An isoleucine stands out on the helical surface of response regulator rcp1 from Pseudooceanicola marinus: an oily side chain set between an arginine and an aspartate. Charged helix residues, several loops and a phenylalanine complete the site.

Target sequence: MAEGHETPSVLLVDDSRIDVKIFERAAQSVALRARIEVASDGLEALDRLRRLQRGQDPGPRPALIVLDLNMPNMTGFELLEAMRKDETLRDHLVFVMTTSAASADVQRAYELNVAGYMTKTSDFRDFRPKLKLLNDFLAQVDLPHQSQSARV

Starting minibinder, 69 residues: SILARLQARYEAVFARYERTDAAWQADPGNERLRREAVALTKESREILRQQWEQRERNAARGIPPGGAA

Structure prediction before any mutation:
């Protein structure tokens, strides 16, 4: 058995410490095969992504981004728009995970080329199947700019 | 201050959530614990909204009092 050079990372962008805790516990419960990095608002997330792209941050490039829409300073839609306009960031895979089920929000998110839109409730049990979906997704797909798994 | 009080409430809600969630994990059929965890999650989100509104008010006050004569 050979080991890879890095585990894929998920960047969770959410200003709620409880929602982050719920996400992390759900990830543990499904044995998520990724590291979770957290940004507490859209400005922090955007700055980190730009620093990573410029080689100014030694952290991992996220394999996918899980994005809440309701954040202070820079909303999730504003972050998503900024990413899609930046040619160096536009290919990041984004899943929205947010409280809004409004069809207008869903439509707008997909117009900004999100990979999925998941409505979260306040119940931990609703997070687990979503994390299972993300875990299975990461296990089954090839993503741009990711390190290879361990070779035998 | 209002922000200090809101932050203290936020920390209290988070600490209570951690205890409630741990207890619920140990007793997953307990609907009272589930409902409490759900309520704490909702309360946490409301406190964050209030902090954001208060930060916006403070910024507005800092600008007008310093700028107008």
């Amino acid at each position: 058995m050979a080991e890879g050079h890095e585990t894929p990372s998920v960047l969770l962008v959410d200003d709620s410490r409880i929602d982050v805790k719920i996400f992390e516990r759900a990830a543990q419960s499904v044995a998520l095969r990724a590291r979770i990095e957290v940004a507490s608002d859209g400005l922090e997330a955007l700055d980190r992504l730009r620093r990573l792209q410029r080689g100014q941050d030694p952290g991992p490039r996220p394999a996918l981004i899980v994005l809440d829409l309701n954040m202070p300073n820079m909303t999730g839609f504003e972050l998503l728009e900024a990413m899609r306009k930046d040619e160096t960031l536009r290919d990041h895979l984004v899943f929205v995970m947010t409280t809004s089920a409004a069809s207008a929000d869903v439509q707008r998110a997909y117009e900004l080329n999100v990979a999925g839109y998941m409505t979260k409730t306040s119940d931990f049990r609703d997070f687990r199947p979503k994390l299972k979906l993300l875990n299975d997704f990461l296990a089954q797909v090839d993503l741009p700019h990711q390190s290879q798994s361990a070779r035998v | 201050s209002i922000l200090a009080r809101l932050q203290a409430r936020y920390e209290a809600v988070f600490a209570r959530y951690e205890r409630t969630d741990a207890a619920w994990q140990a007793d997953p059929g307990n609907e009272r614990l589930r409902r409490e965890a759900v309520a704490l999650t909702k309360e946490s989100r409301e406190i964050l909204r209030q902090q954001w509104e208060q930060r916006e008010r403070n910024a507005a006050r800092g600008i007008p009092p310093g700028g107008a004569a």

Every structure here is computed, and every verdict on binding is a prediction from a modelled interface, not a measurement. The binder meets the target with two helices. Each round makes one mutation in the template, the best design so far.

## Round 1: Y17L

Y17L comes out far behind in the prediction. On binder helix 1, leucine still touches target Ile18, as tyrosine does, but the surrounding packing changes: binder Thr41 loses Ile18 while binder Tyr10 gains it. The aromatic ring may organize this patch in a way leucine cannot.

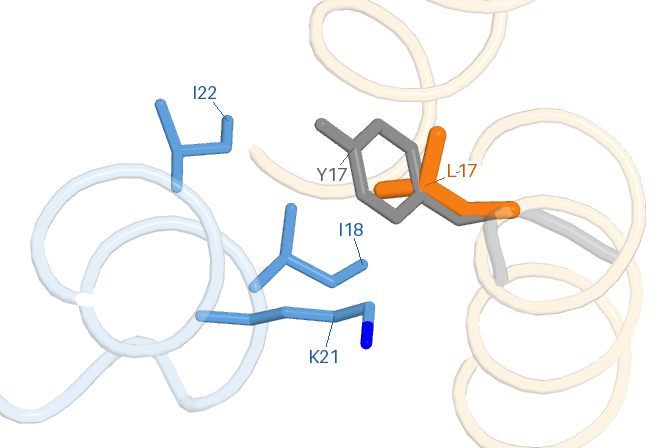
Y17L beside target Ile18, Lys21 and Ile22, with the old side chain gray, the new one orange and target residues blue. The close-ups each come from a single predicted structure, whose polar contacts are dashed; the text goes by what most predictions agree on, which may be fewer bonds.

## Round 2: L40K

L40K leaves predicted affinity about the same, and the template keeps leucine. Either side chain at this helix 2 position only grazes target Ile18, which probably explains why a charge is tolerated.

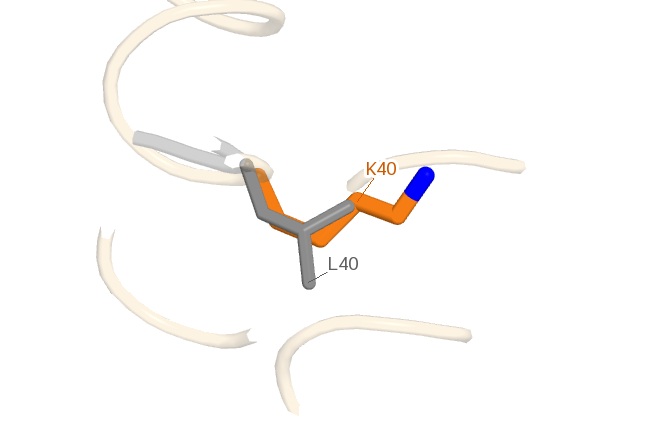
L40K, with no target residue near enough to draw.

## Round 3: T41Y

With T41Y, the modelled interaction gets much weaker. Threonine on helix 2 nestles against target Ile18, Ile22 and Ser122. Tyrosine leaves Ile18, reaches target Phe124 and hydrogen-bonds to the Thr121 backbone. The binder shifts, and its Arg34 loses a salt bridge to target Asp123. The ring seems too bulky for the original fit.

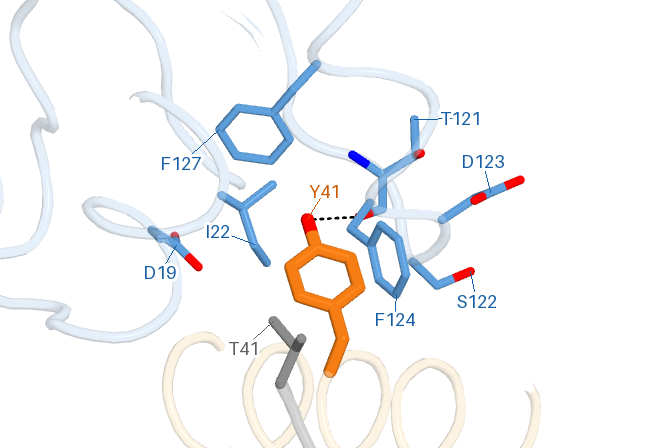
T41Y among target Ile22, Thr121, Ser122, Asp123 and Phe124.

## Round 4: V38H

V38H is expected to reduce affinity. Histidine keeps valine's contacts with target Ser122 and Asp123 and adds a hydrogen bond to Ser122, while binder Trp52 loses target Pro72. The local contacts do not explain the decline.

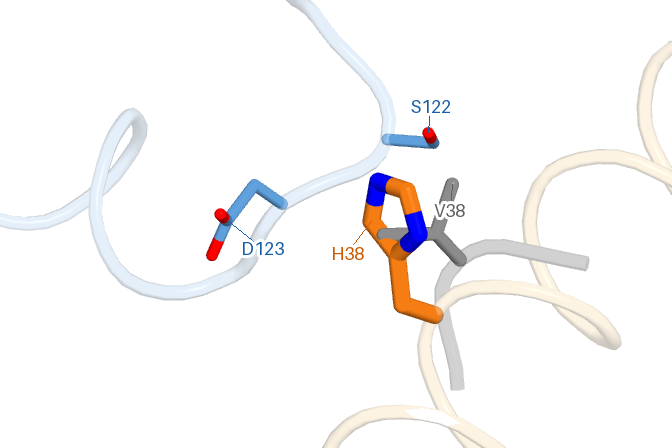
V38H beside target Ser122 and Asp123.

## Round 5: R45K

Predicted affinity is lower with R45K. Arginine on helix 2 pairs with target Asp19, rests against Thr99, and hydrogen-bonds to Ser122 and the Thr121 backbone. Of these, lysine keeps only the salt bridge, and it remains near the like charge of target Lys120. Charge alone apparently cannot replace arginine's broad, hydrogen-bonding tip.

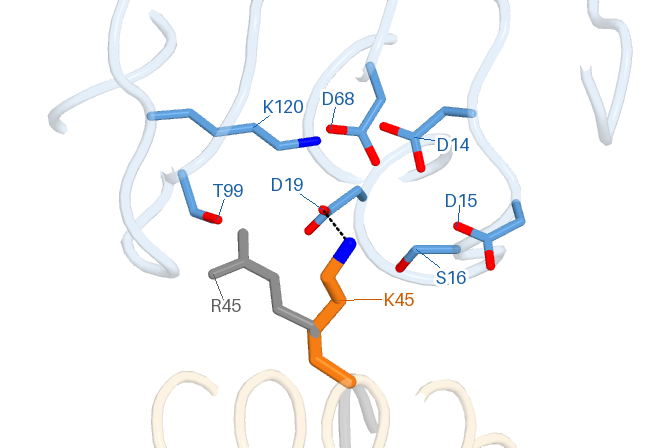
R45K near target Asp19, Thr99 and Lys120.

## Round 6: E31Q

E31Q comes out level in the prediction and is not kept. Glutamate's salt bridge to target Arg125 disappears, and glutamine finds no lasting partner, suggesting that this bridge contributes little.

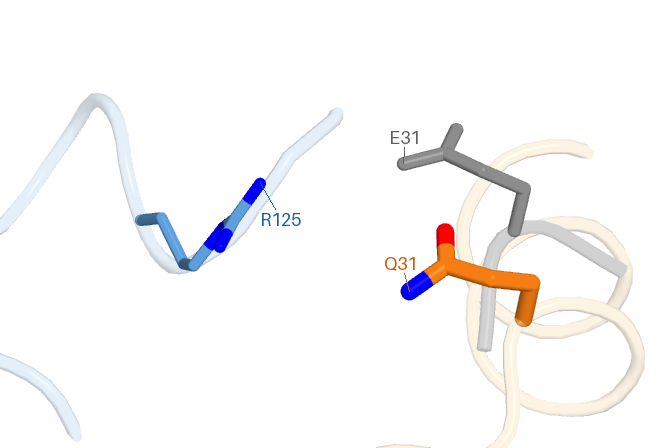
E31Q beside target Arg125.

## Round 7: Y17M

Y17M is expected to reduce affinity sharply. Tyrosine lies against target Ile18, but with methionine the binder cannot be placed reliably, so its contacts are unknown. Together with leucine's result, this suggests that hydrophobicity without the ring is insufficient.

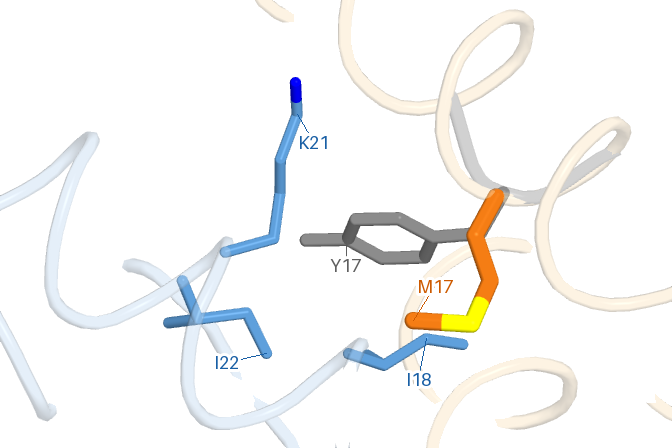
Y17M laid onto the template's pose, near target Ile18, Lys21 and Ile22.

## Round 8: W52F

The modelled interaction holds steady with W52F, and the template is unchanged. Tryptophan leans on target Pro72 and Asn73, whereas phenylalanine merely brushes Pro72. That aromatic packing appears dispensable.

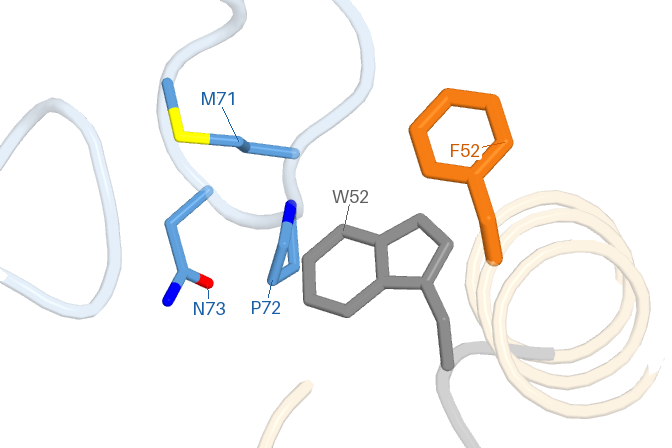
W52F beside target Met71, Pro72 and Asn73.

## Round 9: R45Y

R45Y falls behind in the prediction. Tyrosine touches target Thr99 and hydrogen-bonds to Asp19 and Ser122, but gives up the salt bridge and the bond to the Thr121 backbone. Read alongside lysine, it suggests that this position needs both charge and hydrogen bonding.

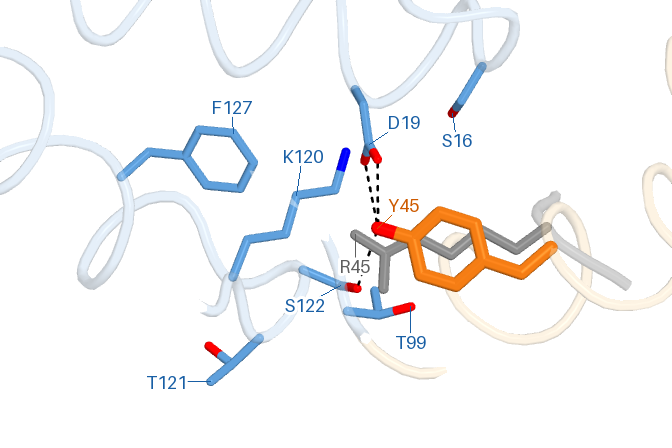
R45Y among target Asp19, Thr99, Thr121 and Ser122.

## Round 10: W52R

W52R comes out ahead in the prediction and enters the template. Tryptophan's contacts with target Pro72 and Asn73 give way to packing along Asn70, Met71 and Pro72, plus a salt bridge to target Asp15. A long, positive side chain plausibly suits these loops and their nearby acid better than either aromatic ring.

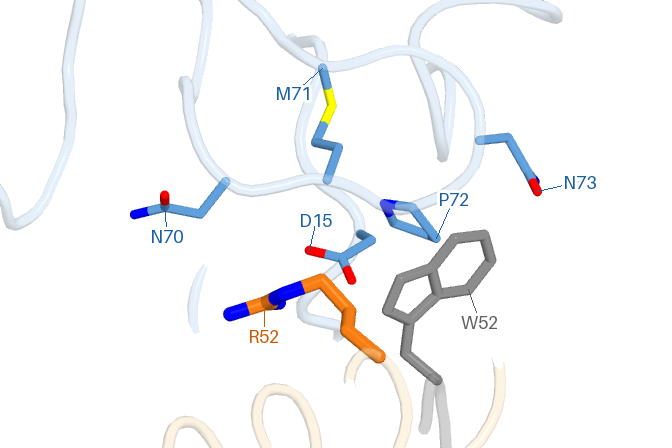
W52R near target Asp15, Asn70, Met71 and Pro72.

## Round 11: F14V

Predicted affinity is higher with F14V, which is carried forward. On helix 1, valine retains phenylalanine's contacts with target Arg17 and Ile18 but lets go of Lys21. Binder Arg52 also loses its bridge to target Asp15. These losses do not explain the gain; perhaps the compact side chain simply fits more easily.

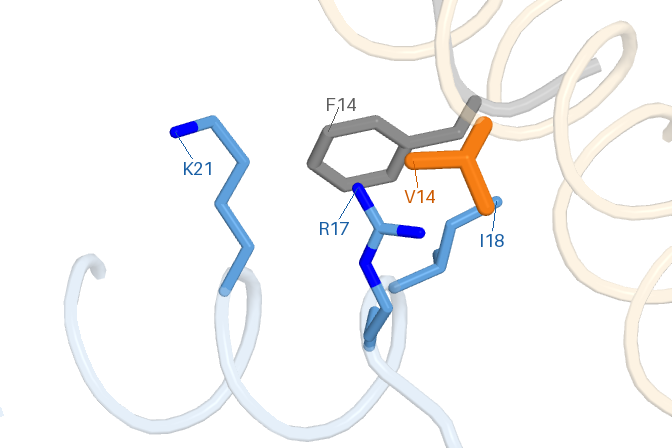
F14V beside target Arg17, Ile18 and Lys21.

## Round 12: V14A

V14A weakens the modelled interaction, so valine stays. Alanine still meets target Ile18 but no longer reaches Arg17, and binder Leu48 loses target Asp15. Since valine outperforms both phenylalanine and alanine, an intermediate size seems to fit best.

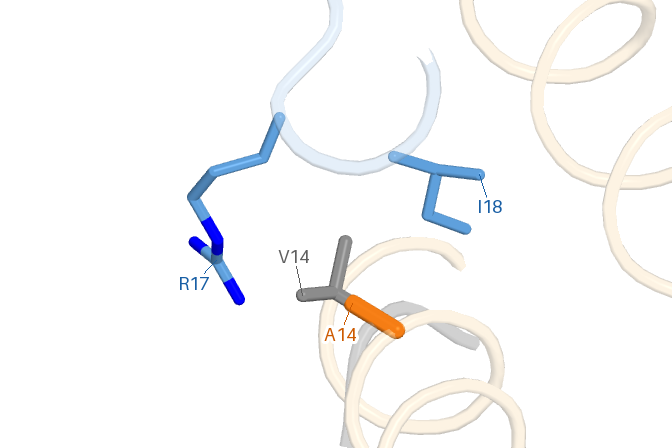
V14A beside target Arg17 and Ile18.

## Round 13: W24F

W24F is expected to enhance affinity and joins the template. Tryptophan on helix 1 touches target Phe124 and Arg125, while phenylalanine touches only Phe124. Binder Arg34 and Ala37 now meet Phe124 too, and binder Tyr17 takes over target Ile22 from binder Thr41. The smaller ring may let the helices close around Phe124, outweighing the loss of binder Glu31's salt bridge and binder Arg45's hydrogen bond to target Ser122.

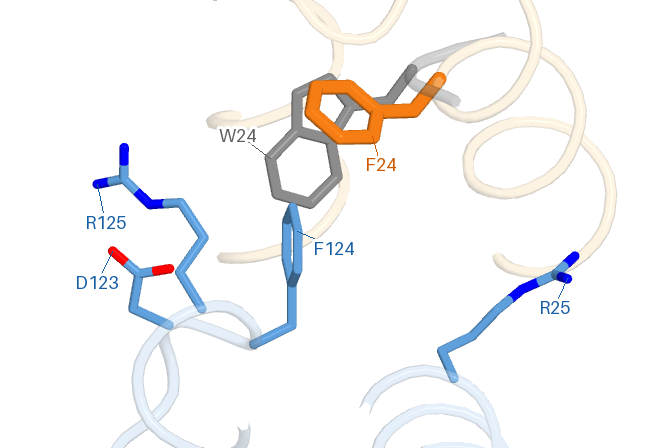
W24F near target Arg25, Phe124 and Arg125.

## Round 14: A37I

A37I makes little difference to predicted affinity, and alanine remains. Both residues contact target Phe124 from helix 2. Any benefit from the added bulk may be offset as binder Glu18 loses its bridge to target Lys21 and binder Thr41 loses target Ile18.

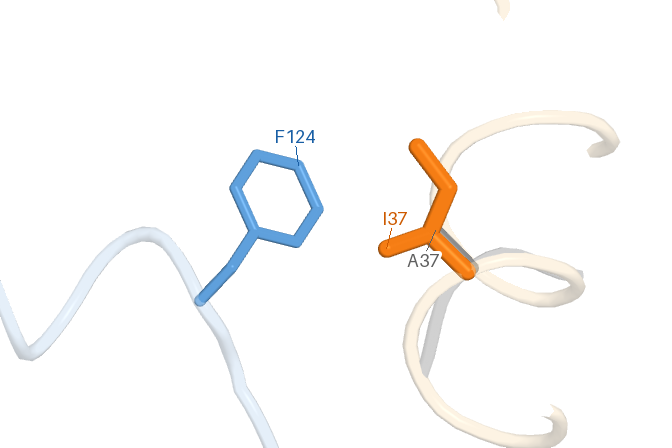
A37I beside target Phe124.

## Round 15: D21I

D21I roughly ties with the template in the prediction and is not adopted. Aspartate's salt bridge to target Arg25 is exchanged for packing against Arg25 and Phe124, and binder Arg45 regains its bond to target Ser122. The two arrangements seem comparable in value.

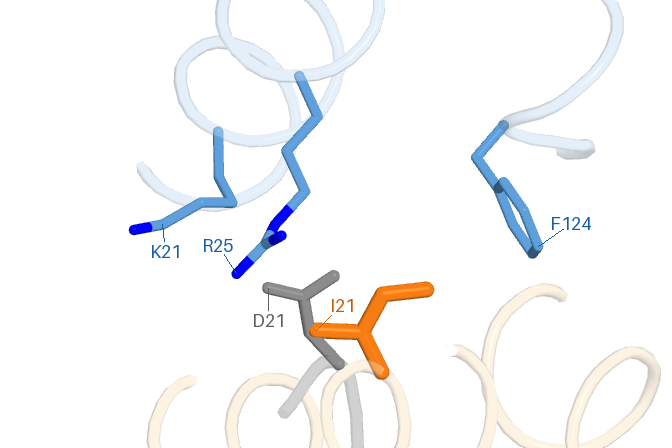
D21I among target Lys21, Arg25 and Phe124.

## Round 16: L48D

L48D lowers predicted affinity. Leucine on helix 2 rests on target Ser16; aspartate loses that contact and brings a negative charge close to target Asp15. Repulsion is a likely cause, and binder Ser44 also slips off target Ile18.

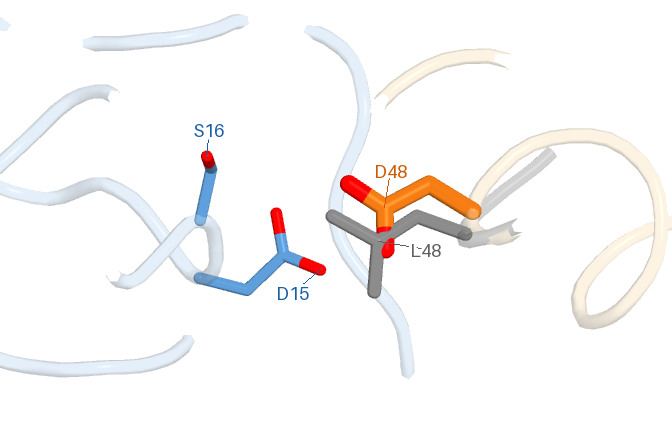
L48D beside target Asp15 and Ser16.

## Round 17: A37R

With A37R, the modelled interaction gets weaker. Arginine hardly reaches target Phe124, where alanine sits directly against it, and binder Phe24 loses that ring as well. As isoleucine is tolerated here, length or charge probably disturbs this nonpolar cluster.

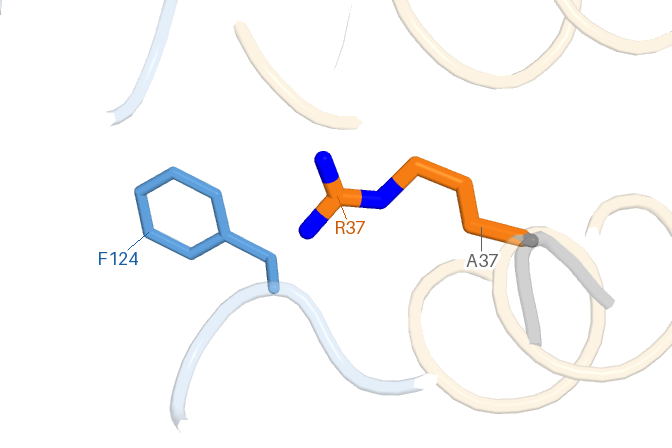
A37R beside target Phe124.

## Round 18: R34H

Predicted affinity is essentially unchanged by R34H, so arginine stays. Histidine preserves the packing against target Phe124 and Arg125 and replaces the Asp123 salt bridge with hydrogen bonds to Asp123 and Arg125. Relief from repulsion by Arg125 may help balance the lost bridge.

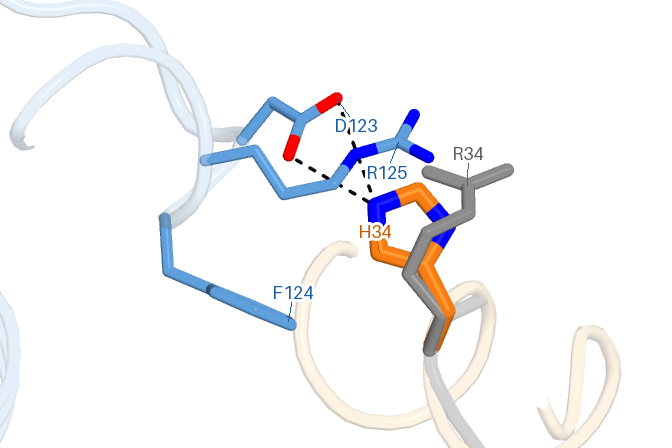
R34H near target Asp123, Phe124 and Arg125.

## Round 19: S44K

S44K lands far behind in the prediction. Serine on helix 2 sits against target Ile18, whereas the lysine variant yields no trustworthy arrangement of the complex. There may be no room for a long, charged side chain, though no contacts are available to confirm this.

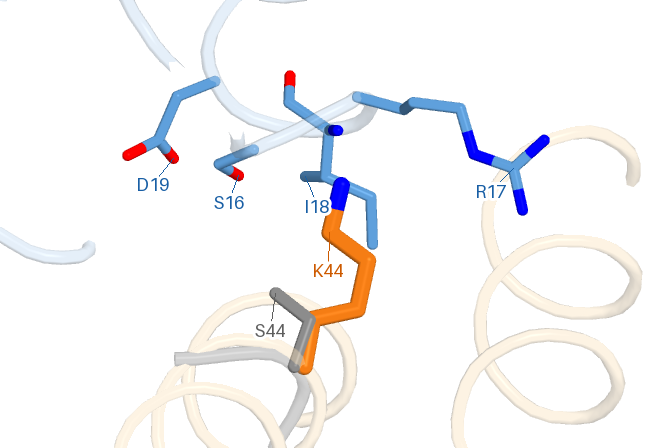
S44K laid onto the template's pose, near target Ser16, Arg17, Ile18 and Asp19.

## What the target favors

The best design carries W52R, F14V and W24F. Its modelled interface is confident, and its predicted affinity is far higher than that of the start.

Final sequence: SILARLQARYEAVVARYERTDAAFQADPGNERLRREAVALTKESREILRQQREQRERNAARGIPPGGAA

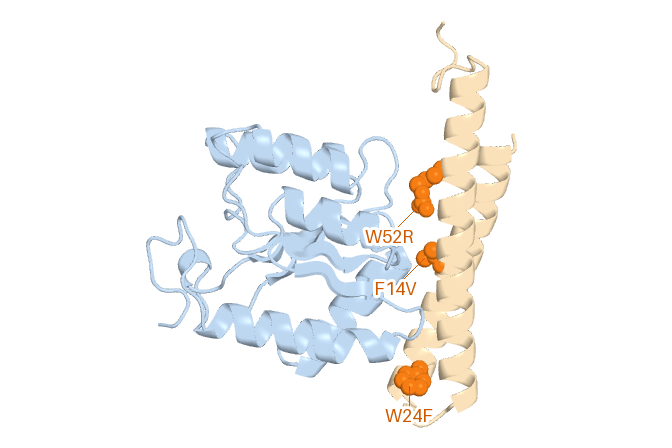
The whole final complex, with the target pale blue, the binder pale orange and side chains that differ from the start as orange spheres.

Around target Ile18, the predictions favor a closely fitted set of binder side chains: aromatic Tyr17, medium-sized Val14, and small Thr41 and Ser44. At target Phe124, they prefer phenylalanine to tryptophan at binder position 24, with a nonpolar residue at 37. They favor arginine at 45, to engage target Asp19 and the Thr121 backbone together, and at 52, beside the target's Asn70 loop. Binder positions 21, 31, 34 and 40 tolerate the substitutions tried, even where a salt bridge is lost.

The predictions argue most strongly against replacing the binder's Tyr17 with a nonaromatic side chain or placing large residues at 41 and 44. They also disfavor alanine at 14, arginine at 37, histidine at 38, lysine or tyrosine at 45, and a negative charge at 48 next to target Asp15.